The target is a DUF971 domain-containing protein from a Chloroflexota bacterium.

Target sequence: MCAPCLHGASEIVGATHMTETSPASTPTDIEMDTRGRRLRFVWADGRRSDYDWEYLRWRCPCATCSGEGEFAGELKDRTELQPEEIEMVDIELVGRYAVKPIWRNGHDTGLYTFRNLRALAEMDNLLS

Starting minibinder sequence: QRYRLPATLMVYLLVRFKGRTYRFYAYWDPEEEEIVALEADEPLSEADMAEIRRLIRRYLAAQ

Backbone model:
Amino acid sequence: MCAPCLHGASEIVGATHMTETSPASTPTDIEMDTRGRRLRFVWADGRRSDYDWEYLRWRCPCATCSGEGEFAGELKDRTELQPEEIEMVDIELVGRYAVKPIWRNGHDTGLYTFRNLRALAEMDNLLS
Amino acid sequence: QRYRLPATLMVYLLVRFKGRTYRFYAYWDPEEEEIVALEADEPLSEADMAEIRRLIRRYLAAQ
């Protein structure tokens, strides 16, 4: 005789603990440092990275700034940014995979994935 | 503004739900006992996802 709780019940029938995701692209701490004008990361592998606000603004990945398809992006030919374009006023987490800076001029379309931020830090020697 | 993001464990689960078996990846925070993210390998309704999330959370918290 089947027990009613086993027949038609919703249940976990198998579970396997996987290894942790890559510690190198998994942040454990994110800080907007207004005095230093930096965005600071601590990664699960124990490394740290710091990003100047203007550095990030020039590298905004959104389609308007960096381009898409044949559109080269609005920052391609710029040689300077205005103060309100490089003033970070807030940050928002997007899921568990990205951070979105909010700039004083209202620009808020740049989703910087943690993988991309880690890659930038490795490429440009921002890790310590 | 500052965010503290605890490290998570990834757990692969087989879930029997409404007569079918589904495959899930759960990103589990063992300190807070919360599922930080949940991914199914096929689409499910929001209601079904919510019910499965509760089932998985209870299972992982009991481990």

All structures and binding outcomes here are computed predictions, and none has been measured experimentally.

In trial 1, calculations indicate that T8L is roughly neutral toward complex formation. In a binder loop, T8 only grazes target R96, whereas leucine rests against it. Binder M10 and Y25 also gain contacts with target E20 and M18, respectively. These additions bring no evident benefit, and the starting design remains the incumbent.

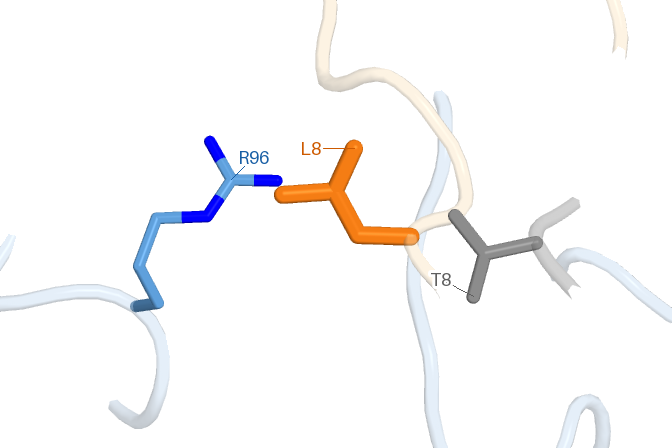
T8L beside target R96, with the old side chain in gray, the new one in orange and the target in blue. The close-ups each come from a single predicted structure, whose polar contacts are dashed; the description keeps to bonds found in a majority of the models.

After L13F+R16S+Y27S in trial 2, the predicted affinity is lower. In the incumbent's second strand, L13 lies against target I12 and A15, and R16 forms a salt bridge with target E11. Binder Y27 has no stable contact. The variant cannot be placed reliably; losing the arginine may contribute, but no mutation is isolated.

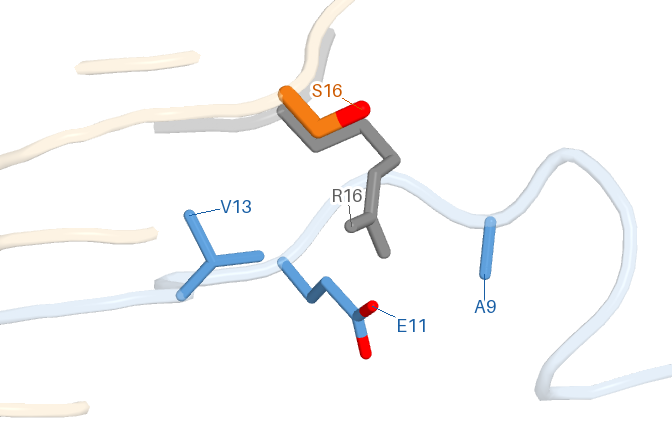
R16S, superimposed on the incumbent's pose, with target A9, E11 and V13.

The binder with R4N+P6M+L55I, trial 3, is predicted to be a far weaker hit than the incumbent. Binder R4 originally pairs with target D29, the P6 backbone hydrogen-bonds to target R96, and helix residue L55 covers target S10, E11 and I12. Neutral asparagine cannot keep the salt bridge, although the variant's position is too uncertain to show which change matters.

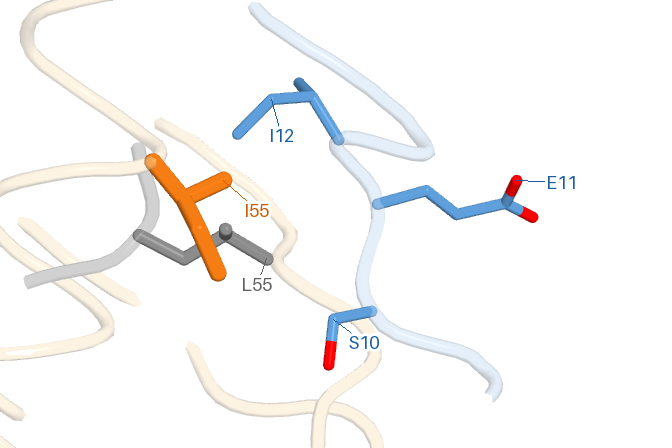
L55I with target S10, E11 and I12.

In trial 4, the Q1F+Y3N+Y27S variant, the modelled interaction is greatly weakened. Incumbent Q1 touches target I91, while Y3, in the first strand, lies against target I91 and L93 and hydrogen-bonds to the I91 backbone. No dependable binding mode emerges. Asparagine is plausibly too small and polar to replace the ring, though the other mutations may share the cost.

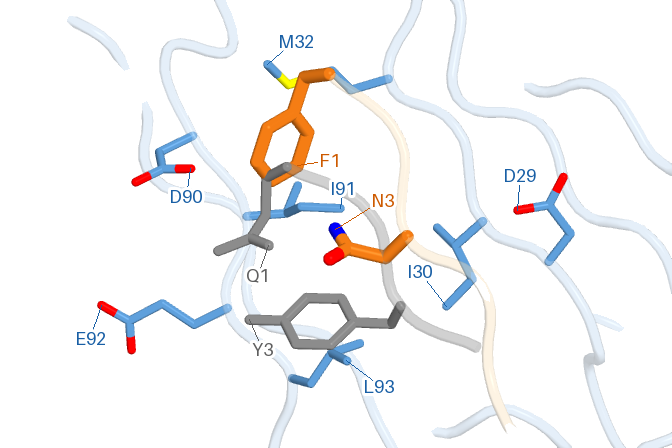
Q1F and Y3N with target residues including I30, M32, I91 and L93.

Trial 5 introduces R2K+Y3L+P6E; relative to the incumbent, predicted binding deteriorates. Lysine retains the charge that binder R2 offers target D29, but leucine lacks the hydroxyl of Y3, and glutamate removes proline's constraint on the binder loop. Any of these changes could matter, as the new contacts cannot be assigned with confidence.

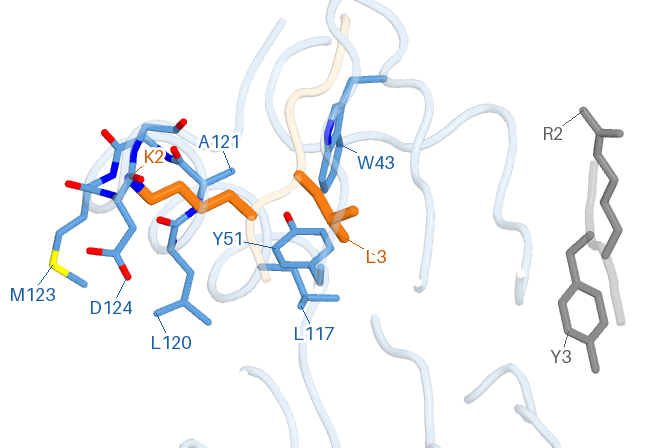
Y3L and R2K, superimposed on the incumbent's pose, with target residues including W43, Y51 and L120.

For trial 6, the model suggests that Q1P+Y12L+F17H probably enhances recognition of the target. Binder P1 keeps the backbone hydrogen bond to target M32 and now nestles against M32 as well as I91. Binder L12 preserves the tyrosine's contacts with target T16 and M18. Where binder F17 only brushes target S10, histidine forms a hydrogen bond, as does binder E51, while binder V15 loses contact with target I12. Polar partners for the serine may explain the gain. This variant becomes the incumbent.

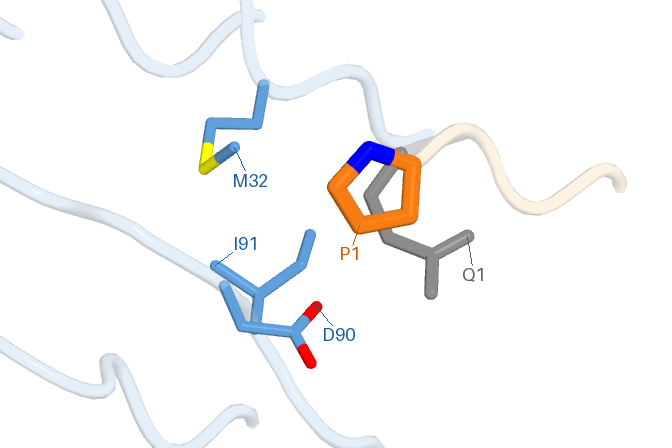
Q1P with target M32, D90 and I91.

In trial 7, calculations indicate that Y3T+M10N+R16L strongly disfavors complex formation. Threonine removes the ring that lies on target I91 and L93, and asparagine replaces a nonpolar neighbor of target M18. In this incumbent, R16 holds target E11 only through the backbone. Lost hydrophobic contact is a possible cause, but the variant's geometry is unresolved.

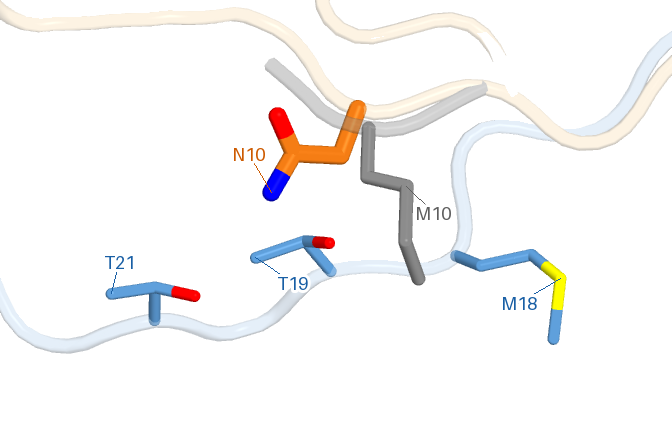
M10N, superimposed on the incumbent's pose, with target M18, T19 and T21.

After Y3F+G19F+L55D in trial 8, the computed affinity is lower. Binder F3 still meets target I91 and L93 but loses the hydrogen bond to the I91 backbone, and binder position 19 stays out of the interface. Binder D55 hydrogen-bonds to target S10 while giving up leucine's contacts with target E11 and I12. Binder L13 also loses target I12, though binder V15 regains it, and binder E51 loses its bond to S10. The new contacts apparently fail to repay these losses.

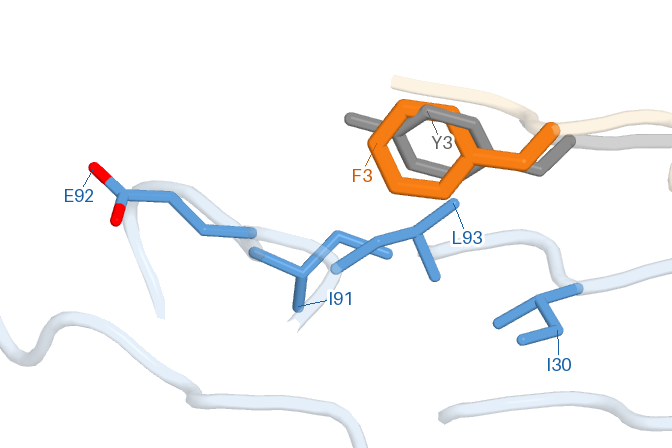
Y3F with target I30, I91, E92 and L93.

The binder with P1Q+Y59W, trial 9, is predicted to be a hit comparable to the incumbent, which is retained. Glutamine keeps the backbone bond to target M32 but no longer lies against that residue. On the binder helix, tryptophan covers target I12 and A15 as tyrosine does, suggesting that either aromatic suits this nonpolar patch.

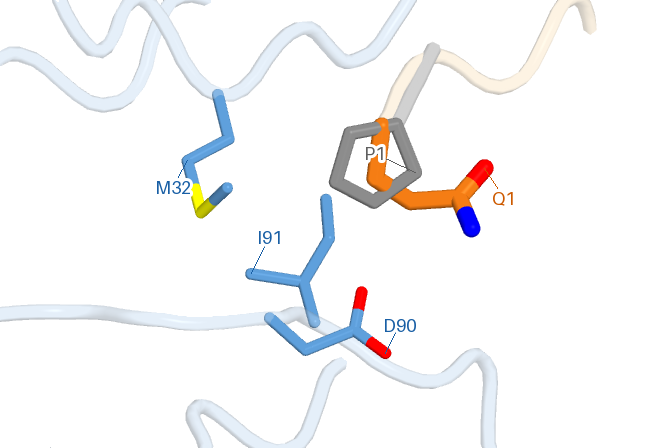
P1Q with target M32, D90 and I91.

In trial 10, the P1Q+H17F variant, the modelled interaction is weakened. Phenylalanine touches target S10, but the hydrogen bonds to that serine from binder H17 and E51 both disappear. Because P1Q is tolerated alongside Y59W in trial 9, the loss of histidine is the likelier cause.

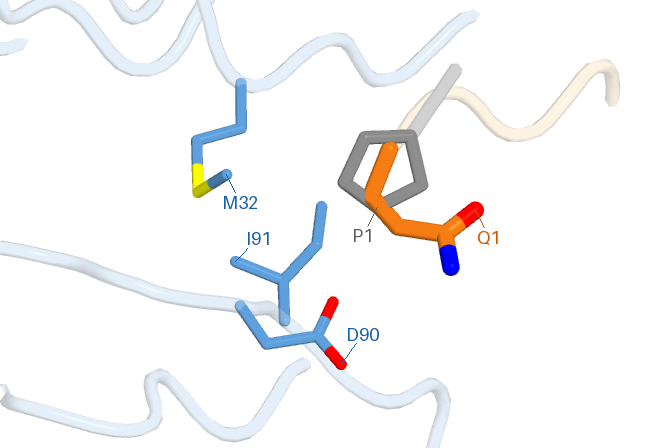
P1Q beside target M32, D90 and I91.

Trial 11 introduces M10F+R16Y+Y59R; relative to the incumbent, predicted binding deteriorates. Binder F10 and Y16 maintain the existing contacts with target M18 and E11, respectively. Binder R59 still reaches target I12 but loses A15. A charged chain may cover this patch less well than a ring, although so small a contact change is an incomplete explanation.

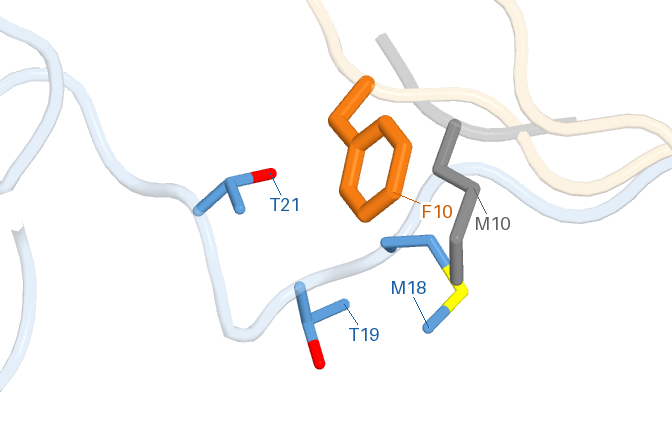
M10F with target M18, T19 and T21.

For trial 12, the model suggests that L5V+T8I+G19R probably impairs recognition severely. Of these binder residues, only L5 has stable contacts in the incumbent, fitting against target P27, T28 and I30 and pairing with the T28 backbone. Valine may be too short for this site, but there is no trustworthy model of the complex to confirm it.

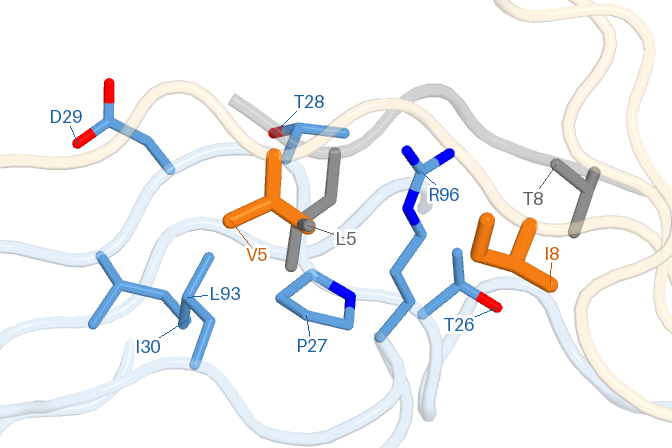
L5V and T8I with target residues including P27, T28, I30 and R96.

In trial 13, calculations indicate that L12F+L13E+R16W strongly disfavors complex formation. All three mutations fall in the binder's second strand, where L12 and R16 make backbone bonds to target T16 and E11. The variant's placement is uncertain. Glutamate would put a charge against nonpolar target I12 and A15, a plausible penalty that cannot be separated from the added aromatic bulk.

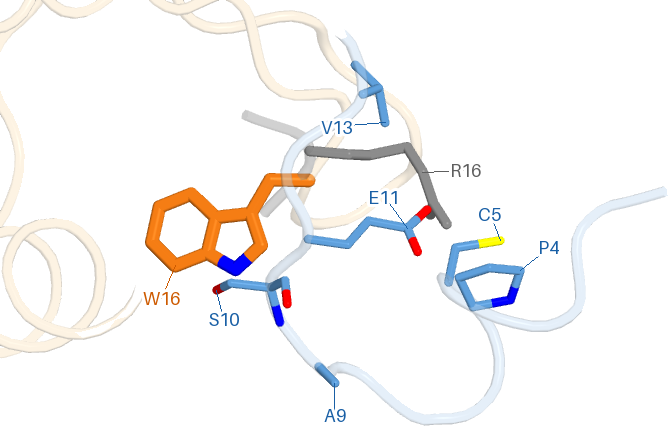
R16W, superimposed on the incumbent's pose, with target residues including S10, E11 and V13.

After R2N+R4E+L14Y in trial 14, the expected affinity is much lower. Both binder arginines that form salt bridges with target D29 are removed, and the glutamate may repel that aspartate. Tyrosine also adds bulk where binder L14 pairs with the backbone of target V13 and G14. Without a reliable structure, the electrostatic explanation remains tentative.

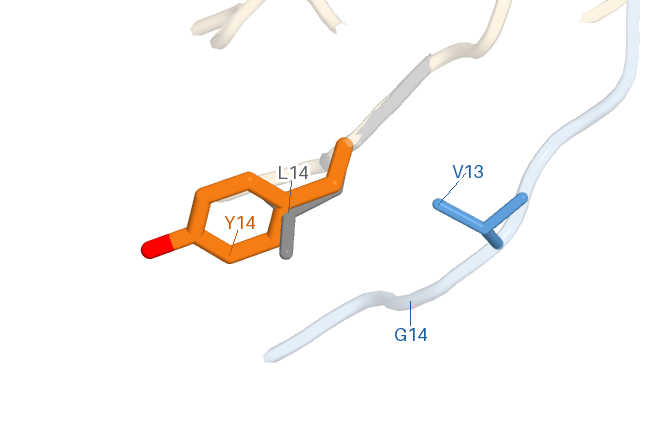
L14Y, superimposed on the incumbent's pose, with target V13 and G14.

The binder with Y3H+L5S, trial 15, is predicted to be a weaker hit than the incumbent. Both positions lose their hold on the surface around target I30, and binder P1 leaves target M32 and I91. The binder shifts, bringing its T8 and Y27 onto target Y97 and its Y25 onto target R115. This suggests that the larger, more hydrophobic pair helps anchor the first strand.

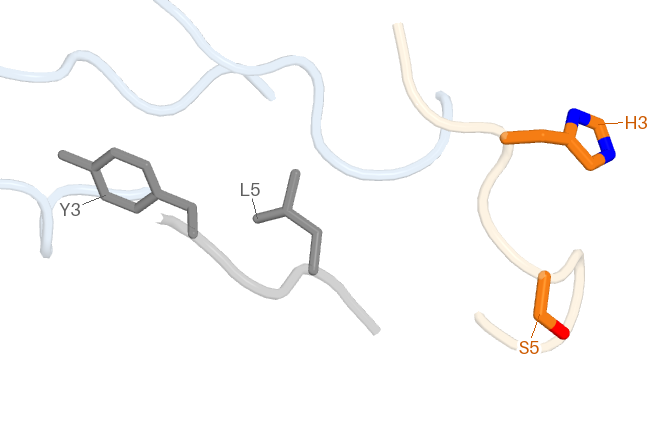
Y3H and L5S, with the incumbent superimposed on the variant's pose.

In trial 16, the T8L+L9E+M10P variant, the modelled interaction is strengthened. Binder L8 gains contact with target R96, and E9 lies against target H17 as leucine does. Binder P10 keeps both the packing and the backbone bond with target M18, since proline's carbonyl can still accept a hydrogen bond. T8L alone is about neutral in trial 1, so the contacts do not fully explain the gain; proline may stiffen this segment. All three mutations pass into the incumbent.

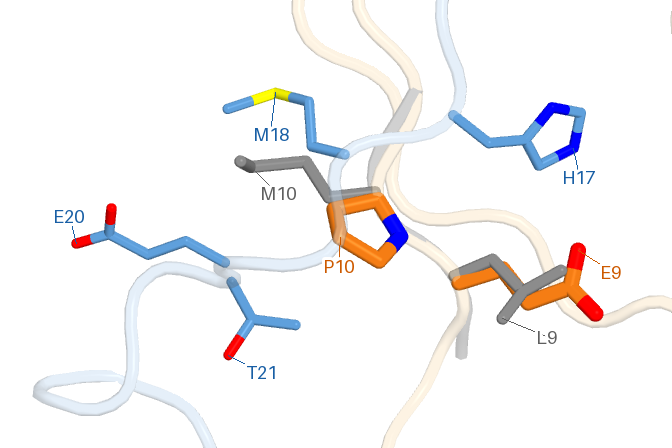
M10P and L9E with target H17, M18, E20 and T21, the earlier binder superimposed on the variant's pose.

Trial 17 introduces A7I; relative to the incumbent, predicted binding improves. Alanine in this binder loop makes no lasting contact, whereas isoleucine reaches target T28 and A44. The gain belongs to this single mutation, probably because the larger side chain buries more nonpolar surface. A7I is carried forward.

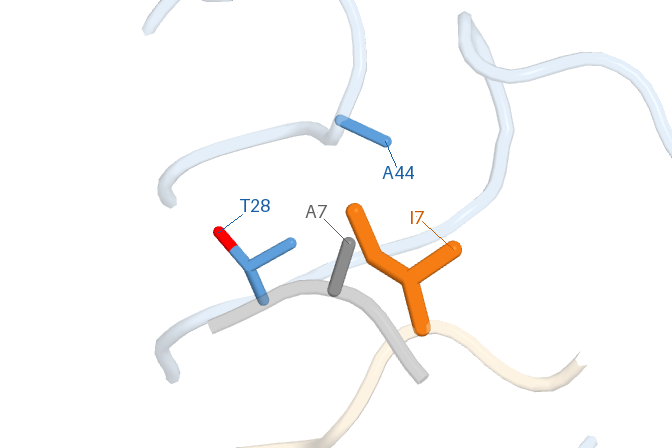
A7I with target T28 and A44.

For trial 18, the model suggests that L13F+Y25L probably enhances recognition. Binder F13 meets the same target residues as leucine, I12 and A15, and may cover them more fully. In the binder's third strand, L25 largely withdraws from target M18. Binder E9 also loses its contacts with target H17, and binder L14 no longer presses on target G14. These losses leave the gain poorly explained, and neither mutation is isolated. Both are kept.

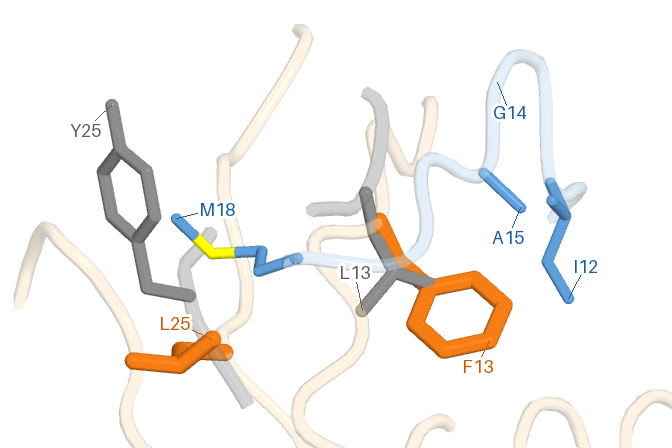
L13F and Y25L with target I12, G14, A15 and M18.

The trial 18 variant is the best design overall. It carries Q1P+A7I+T8L+L9E+M10P+Y12L+L13F+F17H+Y25L, has a confidently modelled interface, and is predicted to bind far better than the starting design.

Final sequence: PRYRLPILEPVLFLVRHKGRTYRFLAYWDPEEEEIVALEADEPLSEADMAEIRRLIRRYLAAQ

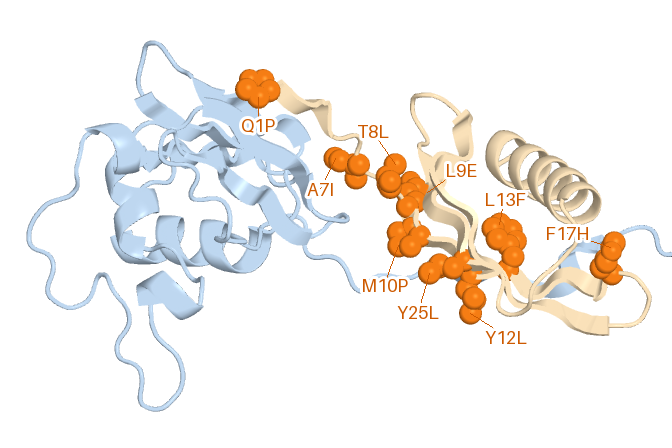
The final complex, with the target in pale blue, the binder in pale orange and side chains that differ from the start as orange spheres.

The predictions favor a binder that pairs backbone to backbone with two stretches of the target, T28 to M32 and E11 to M18. Along the first, they favor tyrosine at binder position 3, combining a ring against target I91 and L93 with a hydrogen bond, and leucine at position 5 against target P27, T28 and I30. Arginines at binder positions 2 and 4 complement target D29. Isoleucine at position 7, reaching target T28 and A44, is the only improvement traced to a single mutation.

Along the second stretch, the favored binder has nonpolar residues at positions 10 and 12 beside target M18, and covers target I12 with F13, L55 and an aromatic at position 59. Binder H17 and E51 supply hydrogen bonds to target S10, and binder R16 forms a salt bridge with target E11 in the final model.

The predictions argue against small or polar replacements at binder positions 3 and 5, removal of the arginines facing target D29 and E11, phenylalanine at binder position 17, and charges at binder positions 13, 55 and 59. These cautions come from variants with several mutations, so each position's share is inferred.